The target is a bacterial glycerophosphodiester phosphodiesterase.

Target sequence: MDHSSVTVRRHDTSSTRRGRATAGPSGHRDPVIIQSFETSNLRELDSMIDVPLAQLVDASGGPADLPGTTYASMLTPAGLAEVATYADGLGANKYVVIPRGATTPTAVVDDAHAEGLVVHVWTMRRENQFMDARFRRGTDPNAPGDLAAEVRVFLDAGVDGLFADHPDVAVRALASWLD

Starting minibinder: MRLIMKGGIPVIEAKFDSIEAVVEFIEKLIEKGIPAVINLYSDKTSISVELLEEDRPDYFIPSDPEKPFNF

Predicted complex (target, then binder):
Amino acid sequence: MDHSSVTVRRHDTSSTRRGRATAGPSGHRDPVIIQSFETSNLRELDSMIDVPLAQLVDASGGPADLPGTTYASMLTPAGLAEVATYADGLGANKYVVIPRGATTPTAVVDDAHAEGLVVHVWTMRRENQFMDARFRRGTDPNAPGDLAAEVRVFLDAGVDGLFADHPDVAVRALASWLD
Amino acid sequence: MRLIMKGGIPVIEAKFDSIEAVVEFIEKLIEKGIPAVINLYSDKTSISVELLEEDRPDYFIPSDPEKPFNF
């Protein structure tokens, strides 16, 4: 998605200030976002620069700077409250939000929003192998799946932005979703 | 620092002597109005910068679909 992946999300979802901005990355409001899979570097930057910061989280494992901490533990309500002390958003593996085989989202988006964190999901890619089964078309893993349907499902789940390899498809899906 | 292309996206890979130098670089991008997604690595001084064009602002080219960026 163009840097308006944040504009996929309406800016009227304001939150508290300072380290917990509700506006995600946007080329015309916040042209730069800094993201990291680690935590201590984001905490340090939070004291040094006024730029949107996003905590990246994966479906497994944990940040390299906190051995013994898992991304799963960071995604609990208490973990998200801690993330919100130094970050403005969550950059989540899409399967954290809607696991493979699931038809309903987890609580992660709602719980992040409760802490004033915006949620971006990664990565919308067009090939079947990068999608859950319900979005796939045919059996060839390298053939295009129903990327537009996948995008709409994540927008319905309340995500504030998407990282996409094919932003034209994502922008059209957003436009259709908004009416 | 160096400029490379990953999947057609210009990416700057850079290492700095300090986090203060990283901050200074990022502030210059902001001053110039250059839209970017910046990945900060665990050493606190290495970054990759995905440069977004004004007419193509929001795409990423990860080599691993489970991560937004991969060197």

Every structure and outcome here comes from computation, so "better" and "worse" describe predictions, not measured affinities.

In silico, the R56→Y + P62→K + P65→K variant's affinity was on par with the starting design's. The binder shifted, bringing Y56 and K62 against target P167 and letting the K65 backbone hydrogen-bond to target T123. Binder Y59 and I61 also formed backbone bonds with target L162. These additions brought no net benefit, and the starting design remained the parent sequence.

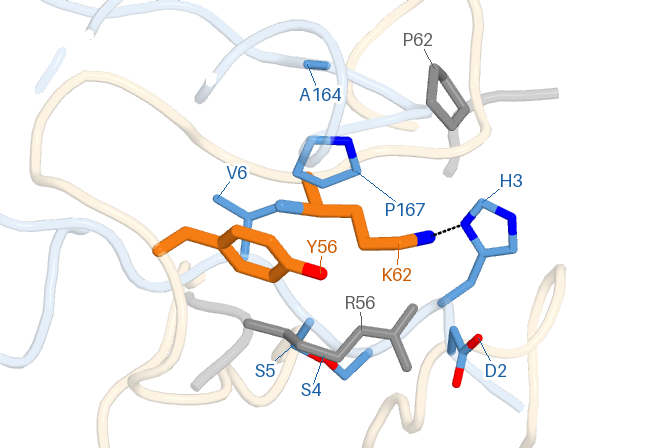
P62→K and R56→Y near target A164 and P167, with old side chains in gray, new ones in orange and target residues in blue. In every panel, a dashed line is a polar contact in that particular model; the text follows the consensus of the predictions, so the two can differ.

Y41→F + Y59→F + S63→E left predicted binding basically where it was. F41 kept the tyrosine's hydrogen bond to target N41, which ran through the binder's backbone and needed no hydroxyl. Loop residue 59 moved from grazing target A164 to resting on L174, while position 63 still had no lasting partner. The parent was kept.

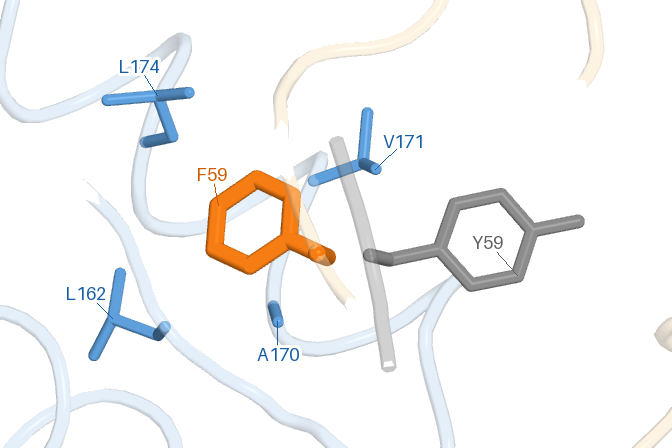
Y59→F beside target L162, A170, V171 and L174.

V23→L + V37→T + K67→S rendered the binder less potent in the prediction, and it was dropped. The complex could not be modelled reliably, leaving only the old contacts as clues. Helix residue V23 had sat against target M48 and I49, and strand residue V37 against target I33 and Q35. Extra bulk at the first site or a hydroxyl at the second may have disturbed that packing.

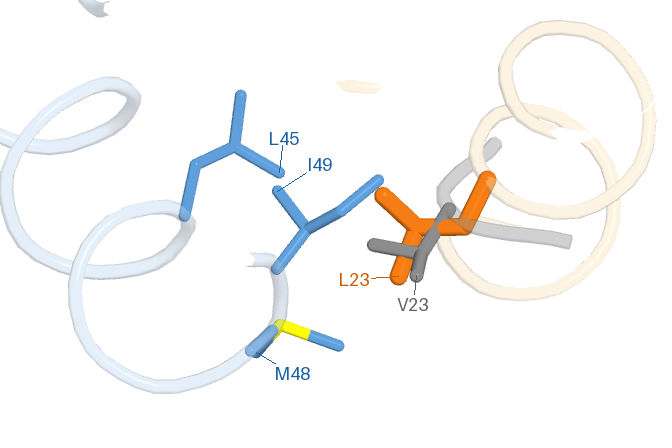
V23→L with target L45, M48 and I49.

Against the target, the A36→F + P57→L + D58→L variant was predicted to perform worse than the parent sequence, which stayed in place. Its placement was also uncertain. Binder P57 and D58 had lacked stable contacts, but A36 had made backbone hydrogen bonds with target P31 and I33. A phenyl ring might be hard to fit where backbones meet so closely.

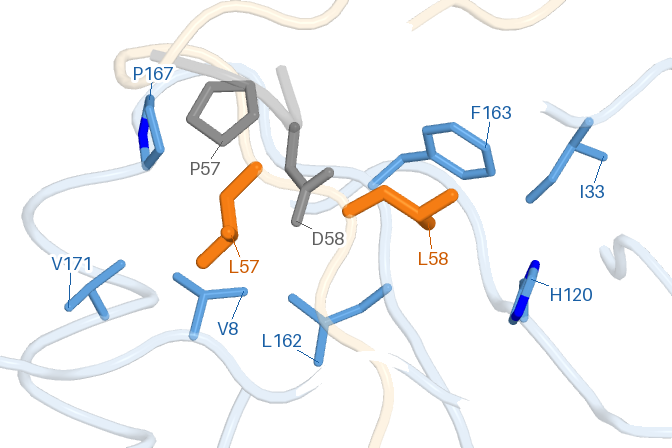
D58→L and P57→L near target F163, P167 and V171.

Judged against the parent sequence, I26→L + I38→Y + P57→N conferred diminished predicted binding and was set aside, with no dependable model of the complex. The binder's helical I26 had touched target I34 and I49, and its strand residue I38 had touched V32 and I34. Reshaping both isoleucines could have spoiled the fit over this shared hydrophobic patch.

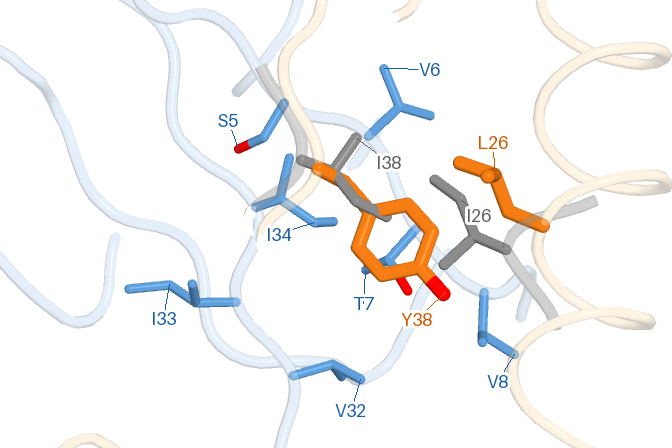
I38→Y and I26→L beside target V32, I33 and I34.

The computed affinity of the E20→S + V23→L + I38→S variant fell far below the parent's, and it was discarded. Its binding mode was unresolved. Binder E20 and V23 had both leaned on target M48, while a small, polar serine at 38 would cover little of target V32 and I34. Lost hydrophobic burial is a plausible cause, though no single substitution can be blamed.

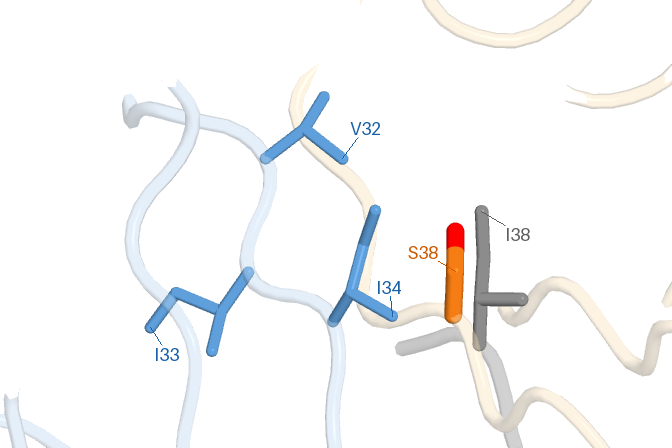
I38→S with target V32, I33 and I34.

V23→T + I38→M + E66→A pushed predicted binding downward, so the parent stood. Again, no trustworthy arrangement emerged. Alanine removed a charge that had sat near the target's similarly charged D58, but also a side chain that had touched target W122. Any relief may have been outweighed by a polar threonine facing target M48 and I49, or by a flexible methionine replacing the branched I38.

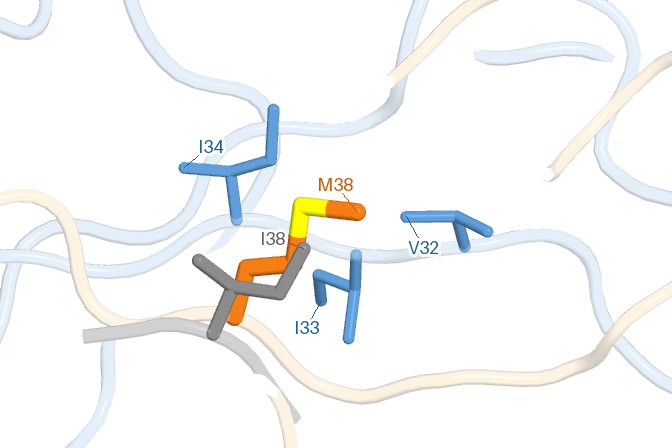
I38→M next to target V32, I33 and I34.

E53→Q + P65→Y + E66→D made the modelled binder neither more nor less potent, and it was not adopted. The binder repositioned, its I61 reached target F163, and none of the substituted loop residues held a lasting contact. Position 66 lost both its packing on target W122 and its proximity to target D58, effects that may have cancelled.

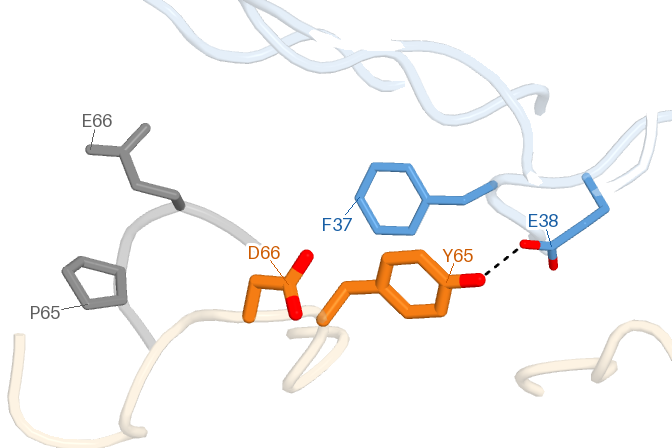
E66→D and P65→Y near target F37 and E38.

The I19→E + E20→Q + L40→Y variant performed on par with the parent sequence in the prediction and did not replace it. On the binder's helix, E19 lost isoleucine's contact with target L45 and put a negative charge near target E44, while Q20 only skimmed M48. On the strand, Y40 kept leucine's contacts and added packing on target I34 and a backbone bond to N41, perhaps compensating.

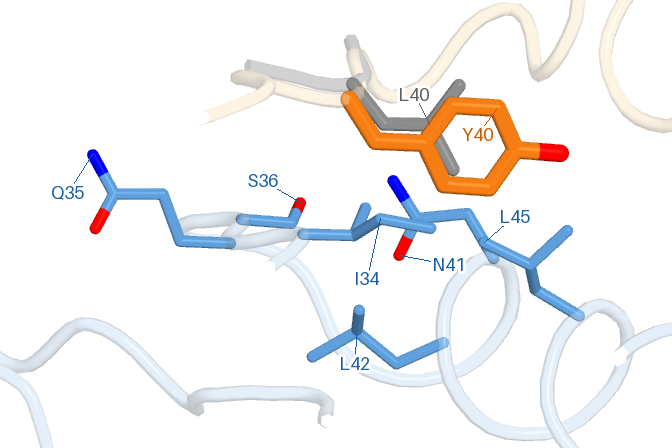
L40→Y among target I34, Q35, S36, N41 and L45.

Compared with the parent, P35→L + N39→T + D58→E conferred greatly improved predicted binding, and this variant became the new parent sequence. L35 lay against target P31, as the proline had. T39 kept the hydrogen bond to target Q35 and also packed against it, while E58 had no stable partner. As the binder shifted, its L40 gained a backbone bond to target N41 and its K44 stopped packing there. Threonine favors strands, and replacing proline frees the backbone, so the binder's strand may have paired more easily, but the substitutions were not tested separately.

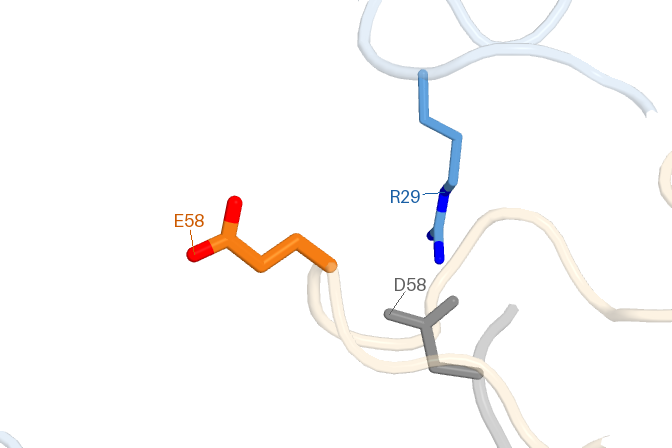
D58→E near target R29.

In silico, the E58→A variant's affinity improved sharply over the parent's, and it was carried forward. The glutamate had held no lasting contact, and the alanine merely brushed target A164 and P167. More happened elsewhere as the binder resettled: its V37 and Y59 packed against target F163, and its K44 hydrogen-bonded to target N41. Removing a long, charged side chain probably let the loop settle against this nonpolar surface.

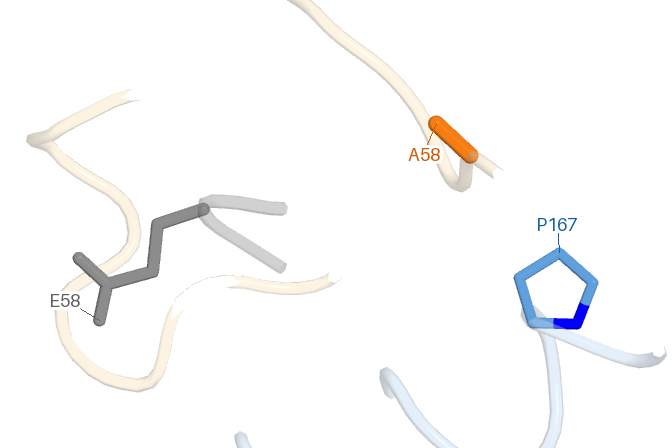
E58→A beside target P167.

I19→V + V23→I + S63→K moved predicted binding downward and was not kept. Contact with target L45 passed from binder position 19 to 23. The loop serine had hydrogen-bonded to target D160, and lysine kept the backbone pairing while reaching L155, V159 and W177. However, binder L40 lost its hydrogen bond to target N41, and binder K44 lost those to S40 and N41, which may have cost more than lysine added.

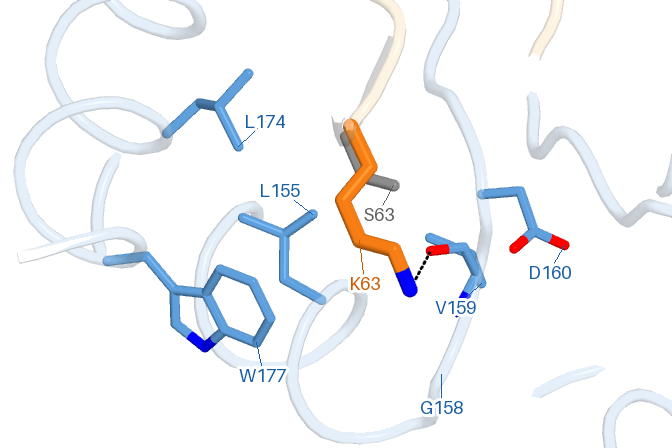
S63→K among target L155, V159, D160 and W177.

E20→Q + I38→M + A58→V left the binder far less potent in the prediction, and the parent was retained. Q20 hardly reached target M48, M38 kept its backbone bonds but lost target V32, and V58 made only glancing contacts. In the shifted complex, binder K44 traded its hydrogen bonds to target S40 and N41 for simple packing, and binder Y59 left target A164. The damage could have come from several places.

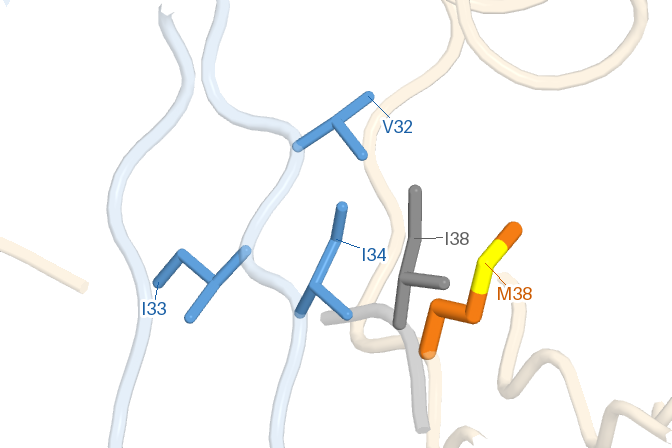
I38→M against target V32, I33 and I34.

The A36→V variant was predicted to perform far worse than the parent sequence and was rejected. Valine preserved the backbone bonds to target P31 and I33 and even added packing on V32, so the contacts do not explain the drop. Together with the earlier phenylalanine variant, it suggests that this strand position has little room beyond a methyl group.

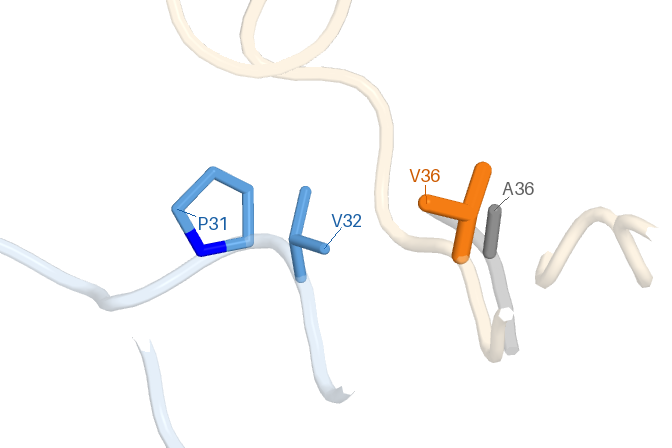
A36→V next to target P31 and V32.

Relative to the parent, I19→L conferred no real change in predicted binding, and isoleucine stayed. Leucine still touched target E44 and M48 but no longer L45. Since the E19 variant had also lost that contact and held level, this part of the helix's packing appeared dispensable.

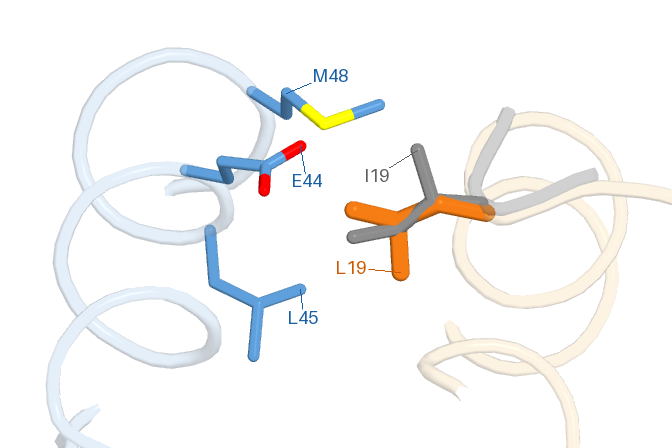
I19→L with target E44, L45 and M48.

The I38→T variant's computed affinity declined from the parent's, so it was dropped. Threonine maintained the backbone bonds to target I33 and Q35 and the contact with I34, but it lost V32, as methionine had. Every variant that replaced I38 had fared worse, and this single substitution suggested why: isoleucine's size and branched, nonpolar shape let it span both target side chains.

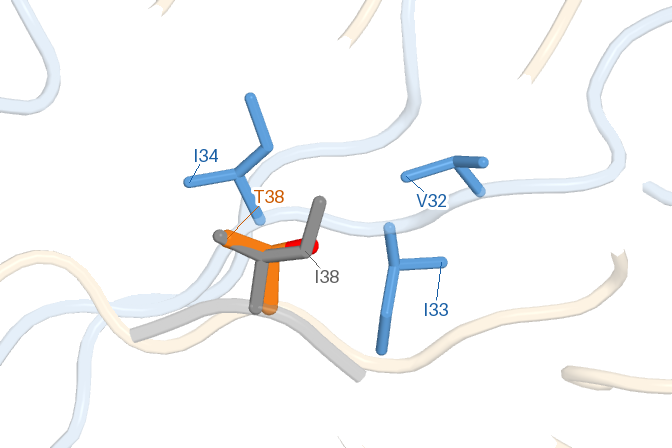
I38→T facing target V32, I33 and I34.

Y59→F on its own basically pushed predicted binding nowhere, and the parent was unchanged. Phenylalanine gave up packing on target A164 but kept the backbone bond to it, along with the contact with target F163. The tyrosine hydroxyl seemed to contribute little.

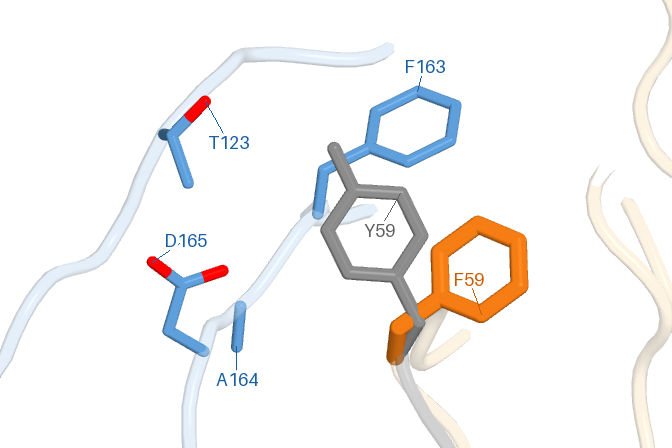
Y59→F near target T123, F163, A164 and D165.

F69→Y rendered the modelled binder less potent and was not retained. Near the binder's C-terminus, phenylalanine had packed against target V32 and I33 while its backbone hydrogen-bonded to H120. Tyrosine lost these contacts, instead touching target D30 and bonding to the P31 backbone. Its hydroxyl probably drew the ring away from the hydrophobic site.

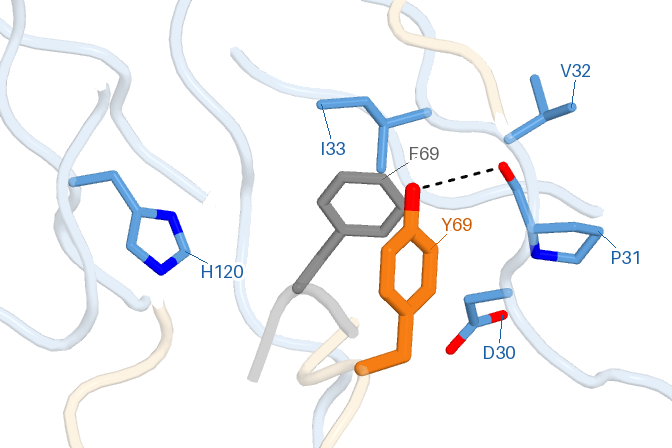
F69→Y among target D30, P31, V32, I33 and H120.

The best design overall was the E58→A variant, which differed from the start by P35→L + N39→T + D58→A. It had a confidently modelled interface and far better predicted binding than the starting design.

Final sequence: MRLIMKGGIPVIEAKFDSIEAVVEFIEKLIEKGILAVITLYSDKTSISVELLEEDRPAYFIPSDPEKPFNF

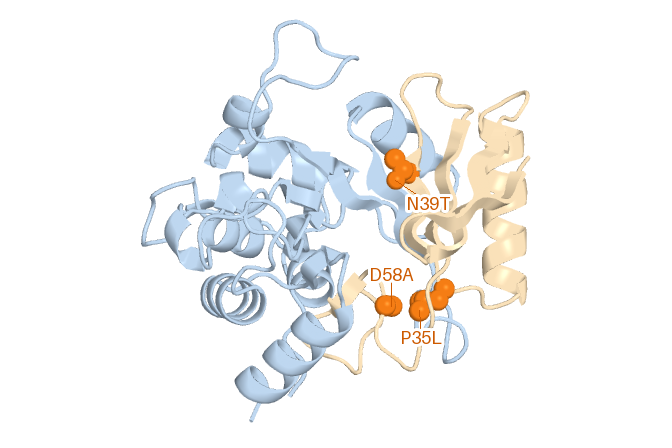
The whole final complex, with the target in pale blue, the binder in pale orange and side chains that differ from the start as orange spheres.

The predictions favor a binder that pairs backbones with the target in two places: residues 36–40 along target P31–S36, and residues 59–63 along target D160–A164. The first stretch did best with a small alanine at 36 and isoleucine at 38, accompanied by L35, V37 and T39. The second favored alanine just before it at 58, with either tyrosine or phenylalanine at 59 against target F163.

Around these strands, the favored design covered target I34, M48 and I49 with nonpolar helix residues, including V23 and I26, while position 19 was more forgiving. Binder K44 supplied hydrogen bonds and a salt bridge to target E44, and binder F69 and F71 covered target I33. The models argue against extra bulk at 36, smaller or polar replacements at 38, an acidic side chain at 58 and a hydroxyl on the ring at 69.